User: How can a small helical binder cover a nonpolar patch while also satisfying the charged side chains around it? That is the problem at this site on a glutaredoxin from Oryzeae, the rice tribe.

The target is: MRATLDKVVASHKVVLFMKGTKDFPQCGFSHTVVQILRSLDVPFETLDVLANEALRQGLKEYSSWPTFPQLYIDGEFFGGCDITVEAYKNGELQETLEKAMCS

The starting binder, 92 residues long, is: PTPLQRRLAELREQLKRAAGRARSKRVREAGERFVAYLGYVMAKPGRDVTAEEFLRLFELWDEIEEEARAAGNPRVRGLLFQIGVVLAAQMR

Computed backbone of the complex, before any changes:
Amino acid sequence: MRATLDKVVASHKVVLFMKGTKDFPQCGFSHTVVQILRSLDVPFETLDVLANEALRQGLKEYSSWPTFPQLYIDGEFFGGCDITVEAYKNGELQETLEKAMCS
Amino acid sequence: PTPLQRRLAELREQLKRAAGRARSKRVREAGERFVAYLGYVMAKPGRDVTAEEFLRLFELWDEIEEEARAAGNPRVRGLLFQIGVVLAAQMR
């Protein structure tokens, strides 16, 4: 599982593991992070953890974070919903995304 | 209380009723745990809620959501979605 997850997070600048899909979030926490990323007009990929239980469990170990959504930027775990919202409010998310897009 | 706190209290009461009426025992039991813990968190000043308490709240949310999805309970699932949105708006 780890080797597979390494490939996924390395293949895209911004990856969001979420409950549901980008157009049809199944969780209000996942919905909130999608709305933030859309407001920043950043391209991002989503993977629906409800479609794959092995993926869901593997990500909890991979990130050492027990809940979803999980945001990865430039191959590294950025945070869940609470960390993403805080970073959006203080401008740190925007800076991190800009750096990732330019690298 | 703030408008978001008032909305959350309304949603909690609606969820308590909807989960309590669920035919699935697992939905009823998971609902009781989440509703009780949400009430505990709501009673604290925001600065006093620890990261561990937030994670426990998220885990309990996941448990009732998972049971409601398995049981095909759209009312409970819809309320959980709305509660998630309000909680995300109130974080930190």

Expert: The target presents Cys27, Gly28 and Phe29, with positive Lys19 and Arg56 and negative Asp82 and Glu86 nearby. The binder meets this surface mainly with its third and fourth helices. All structures and effects discussed here are computed predictions about the interface, not measurements.

User: The first step is E65W. Would it help or hurt the interaction?

Expert: Glu65, in the binder's third helix, forms a salt bridge with target Lys19. The replacement is predicted to hurt. The variant has no reliable docked arrangement, so its contacts are unknown, but trading a charge partner for a bulky neutral ring is a plausible cause. The starting design remains the baseline, the best so far against which each step is compared.

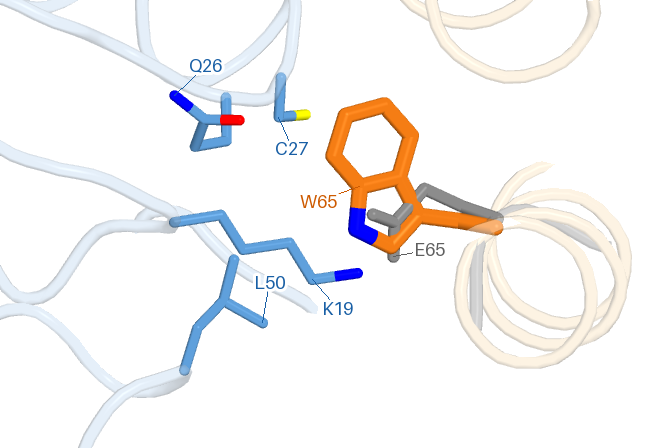
E65W is overlaid on the earlier pose, with the old side chain gray, the new one orange, and target Lys19, Gln26, Cys27 and Leu50 blue. Here and below, any dashes link polar atoms that lie close in one sampled model; the description keeps to bonds found in a majority of the models.

User: Is binding impaired by V85G?

Expert: Val85, in the binder's fourth helix, rests against target Gly28. Yes, predicted binding is impaired, and the binder's placement becomes uncertain. Glycine removes the side chain that covers this spot and may also loosen the helix.

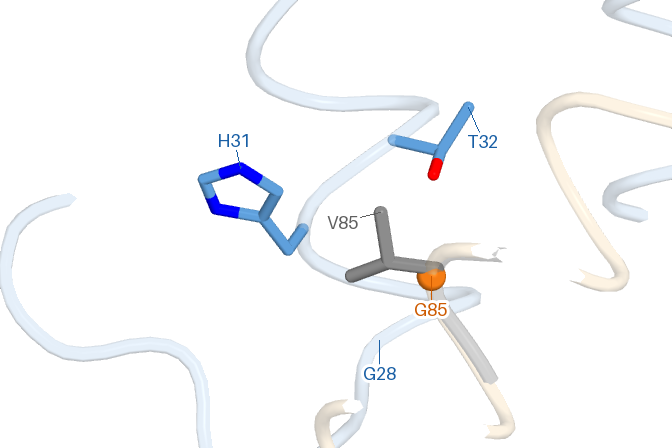
V85G is overlaid on the earlier pose beside target Gly28, His31 and Thr32.

User: What does V85H do to the strength of the complex?

Expert: It replaces the same valine over target Gly28, and it weakens the modelled complex. Again no dependable pose emerges. A larger, polar ring may fit poorly so close to the target's backbone.

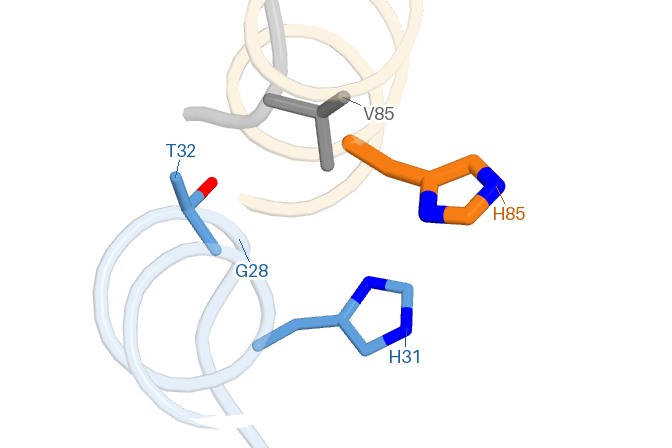
V85H is shown with target Gly28, His31 and Thr32.

User: Would W61H be a gain or a loss for binding?

Expert: Trp61, in the binder's third helix, lies against target Cys27 and Phe29. The prediction is a large gain. His61 keeps the Phe29 contact, while binder Glu65 now touches Cys27. The smaller ring may let its neighbors settle better against the target, though these modest contact changes don't fully explain so large an effect. W61H joins the baseline.

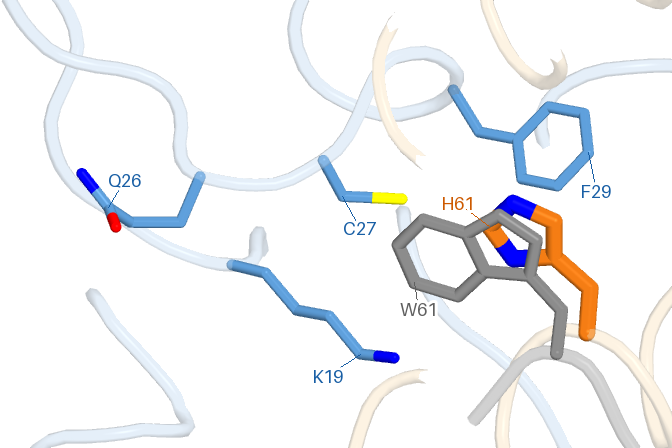
W61H is shown with target Lys19, Gln26, Cys27 and Phe29.

User: What is the impact of D62Y on binding strength?

Expert: Asp62, next along the binder's helix, forms salt bridges with both Lys19 and Arg56 of the target. Predicted binding strength decreases sharply, and the variant cannot be placed with confidence. Lost charge, added bulk or both could be responsible.

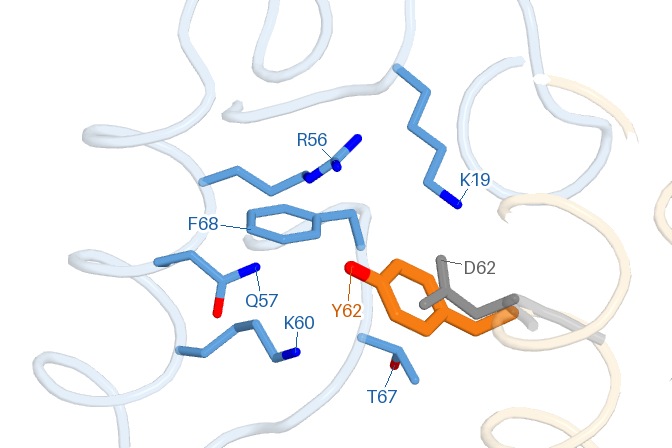
D62Y is shown with target residues including Lys19, Arg56, Lys60 and Thr67.

User: Might the R92A variant be expected to bind more poorly?

Expert: Arg92 ends the binder's chain and, in the current baseline, only grazes target Glu86 and Lys89. No, similar binding is expected. Ala92 just brushes target Val85 and Lys89, which suggests that neither side chain contributes much. The baseline keeps arginine.

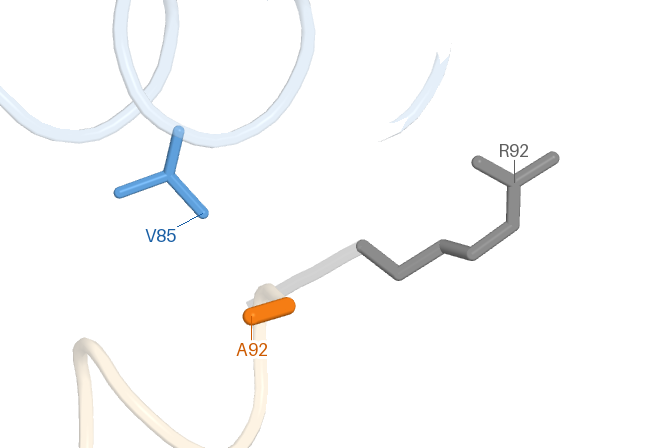
R92A is shown near target Val85, with the old binder overlaid on the new pose.

User: Would R69V help or hurt?

Expert: Arg69, in the binder's third helix, leans on target Leu50 and hydrogen-bonds to its backbone, but also sits near the like charge of target Arg56. The replacement hurts predicted binding. Val69 makes no consistent contact with the target, so losing the reach to Leu50 apparently costs more than any relief from repulsion returns.

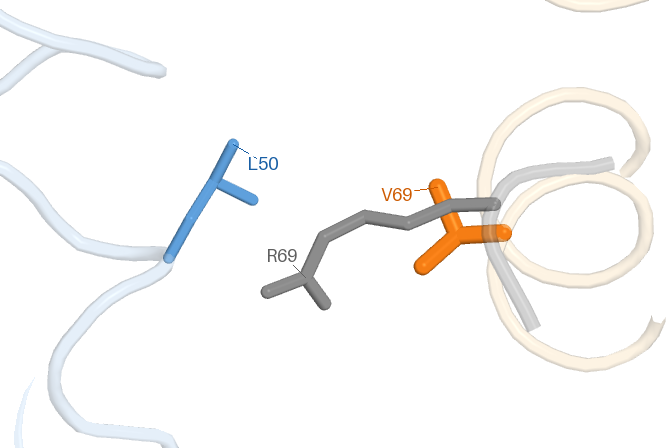
R69V is shown with target Leu50.

User: Is binding impaired by F58Y?

Expert: Phe58, in the binder's third helix, contacts target Phe29, Thr67 and Asp82. No, computed binding is preserved. Tyr58 keeps Phe29 and Asp82 but loses Thr67, and binder Leu55 loses its contact with target Trp65. The shared aromatic ring probably does most of the work. Phenylalanine stays in the baseline.

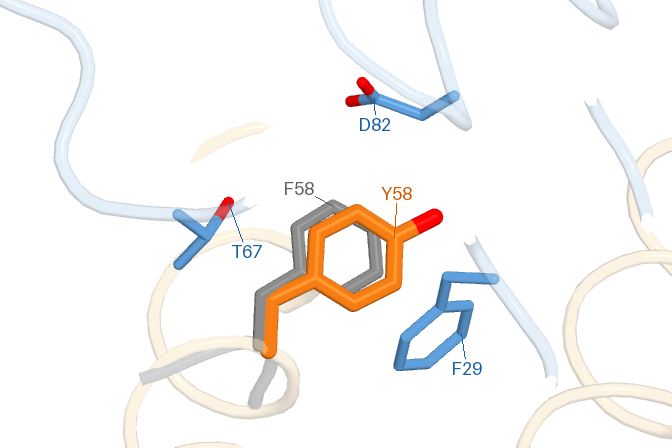
F58Y is shown with target Phe29, Thr67 and Asp82.

User: What does D62Q do to the strength of the complex?

Expert: This puts a neutral amide in place of the aspartate bridging target Lys19 and Arg56. It greatly weakens the predicted complex. Gln62 hydrogen-bonds to the backbone of target Pro66 and touches Thr67, but these contacts seem a poor exchange for the salt bridges.

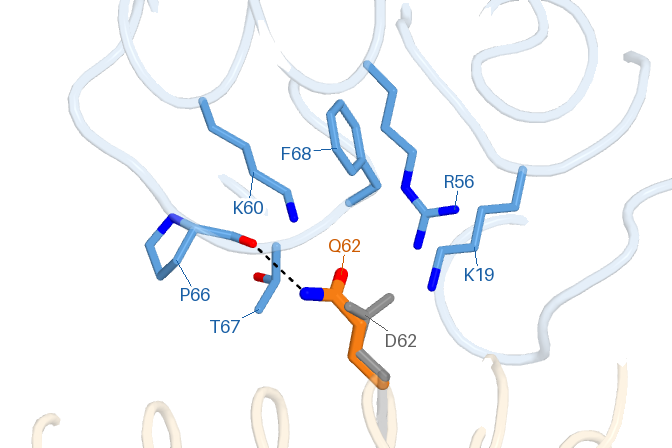
D62Q is shown with target residues including Lys19, Arg56, Pro66 and Thr67.

User: Would V85Q be a gain or a loss?

Expert: Binder Val85 still sits on target Gly28, and the replacement is a predicted loss. Gln85 forms a hydrogen bond to target His31 but gives up Gly28. Glycine leaves the target's backbone exposed, and a compact nonpolar group probably covers it better than a flexible polar one.

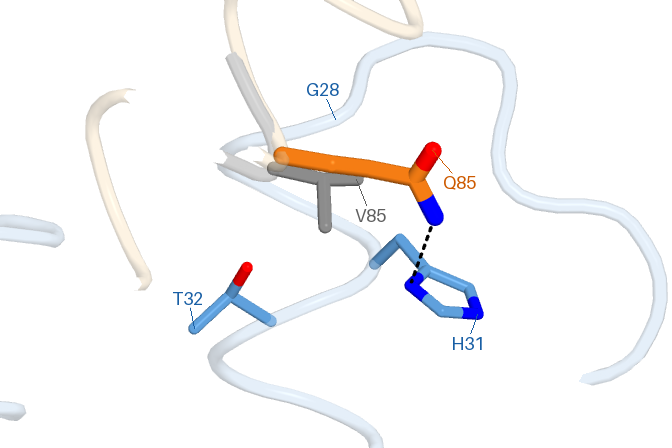
V85Q is shown with target Gly28, His31 and Thr32.

User: How does V85H affect binding strength now that the baseline carries His61?

Expert: The valine's contact with target Gly28 is again at stake. Modelled binding strength decreases. This time the variant can be placed, but His85 only skims target Gly28, His31, Thr32 and Gln35. The ring appears unable to reproduce valine's close fit.

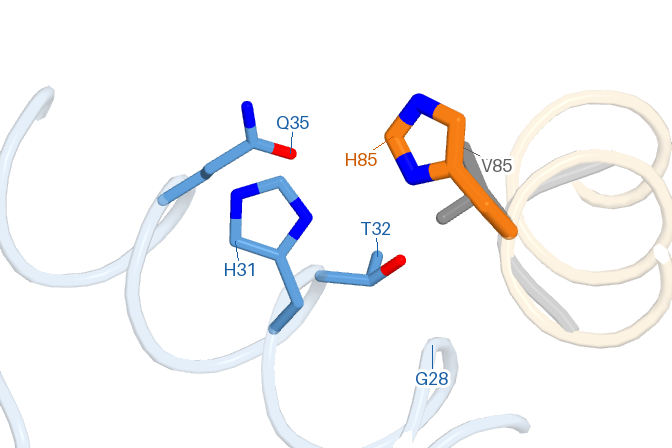
V85H is shown with target Gly28, His31, Thr32 and Gln35.

User: Might the D62S variant bind more poorly?

Expert: Here a small hydroxyl side chain replaces the carboxylate paired with target Lys19 and Arg56. Yes, much poorer binding is expected. Ser62 hydrogen-bonds to Lys19, but the salt bridges are gone, and binder Arg69 no longer rests on target Leu50. Since serine is small, excess bulk is unlikely to be the common problem at this position.

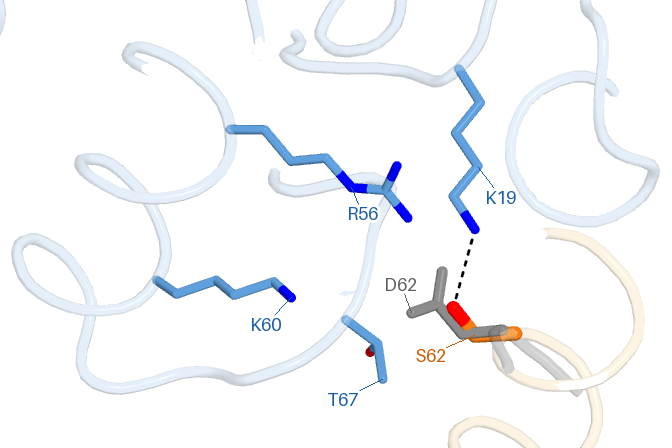
D62S is shown with target Lys19, Arg56, Lys60 and Thr67.

User: Would R69F help or hurt the interaction?

Expert: Binder Arg69 lies against target Leu50 and donates a hydrogen bond to its backbone. Phenylalanine is predicted to hurt. The ring finds no lasting contact, and binder Glu66 now sits near the like charge of target Glu53. Together with the valine result, this suggests that a nonpolar group cannot substitute for arginine's reach and hydrogen bonding.

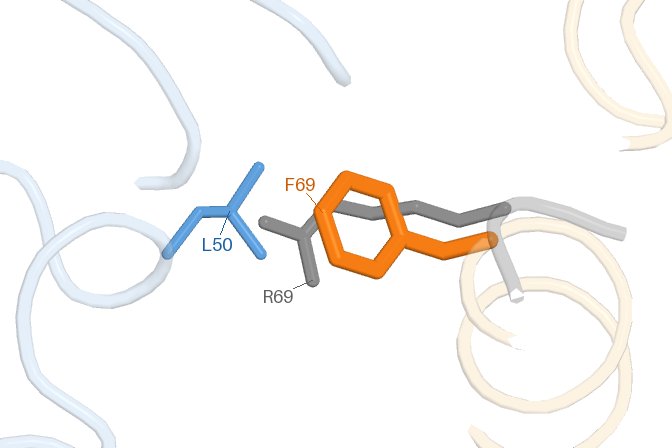
R69F is shown with target Leu50.

User: Is binding impaired by F81V?

Expert: Phe81, in the binder's fourth helix, spreads across target Gln26, Cys27, Gly28 and His31. Yes, predicted binding is severely impaired, and no trustworthy pose remains. Valine is also nonpolar, but is probably too short to cover the stretch that the flat ring spans.

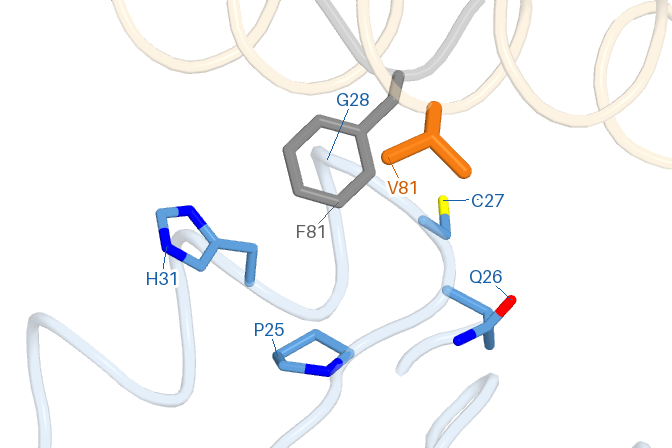
F81V is shown with target Pro25, Gln26, Cys27, Gly28 and His31.

User: What does D62N do to the strength of the complex?

Expert: Asparagine nearly matches the shape of the aspartate that pairs with target Lys19 and Arg56, but has no charge. It weakens the computed complex greatly. Asn62 retains only a hydrogen bond to Lys19. This is the clearest sign that negative charge matters here, and it fits the tyrosine, glutamine and serine results too.

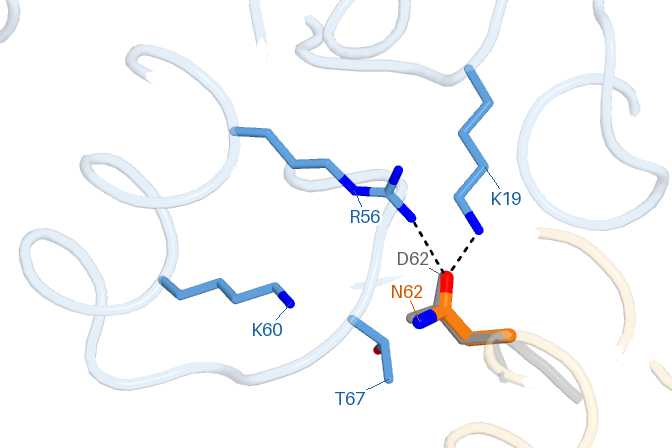
D62N is shown with target Lys19, Arg56, Lys60 and Thr67.

User: Would E66D be a gain or a loss?

Expert: Glu66, in the binder's third helix, forms a salt bridge with target Arg56. The replacement is a predicted gain. Asp66 keeps that bridge, and binder Met91 picks up a contact with target Val85. The shorter side chain may hold the charge pair with less flexibility or subtly shift how the binder sits. E66D is carried into the baseline.

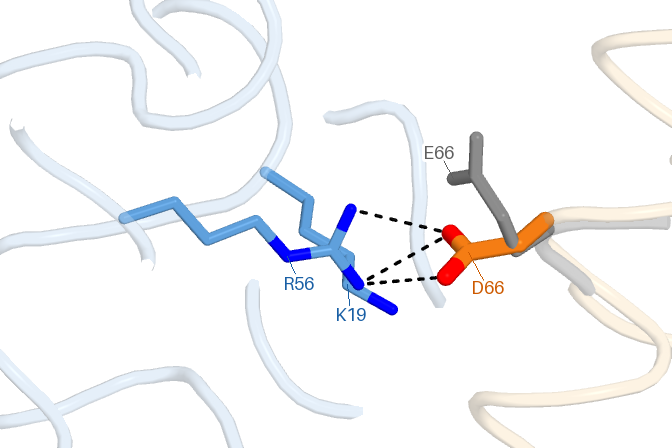
E66D is shown with target Lys19 and Arg56.

User: Which design ranks best overall?

Expert: The one carrying W61H and E66D, which has a confidently modelled interface and is predicted to bind far better than the start.

Its sequence is: PTPLQRRLAELREQLKRAAGRARSKRVREAGERFVAYLGYVMAKPGRDVTAEEFLRLFELHDEIEDEARAAGNPRVRGLLFQIGVVLAAQMR

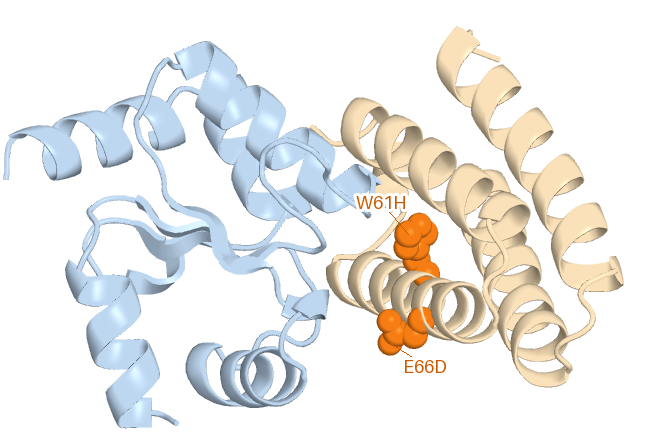
The whole final complex is shown with the target pale blue, the binder pale orange, and the W61H and E66D side chains as orange spheres.

User: What does this target want from a binder?

Expert: The predictions favor acidic side chains facing its positive residues: binder Asp62 bridging Lys19 and Arg56, Glu65 paired with Lys19, and aspartate in preference to glutamate at 66, paired with Arg56. On the fourth helix, they favor a broad ring at 81 over target Gln26, Cys27, Gly28 and His31, and compact valine at 85 over Gly28. Against target Phe29, they prefer histidine to tryptophan at binder position 61 and accept either phenylalanine or tyrosine at 58. Arginine suits position 69, where it reaches target Leu50, while 92 tolerates alanine.

They argue most strongly against neutralizing binder Asp62 or shrinking Phe81 to valine. They also disfavor tryptophan at 65, valine or phenylalanine at 69, and glycine or larger polar side chains at 85.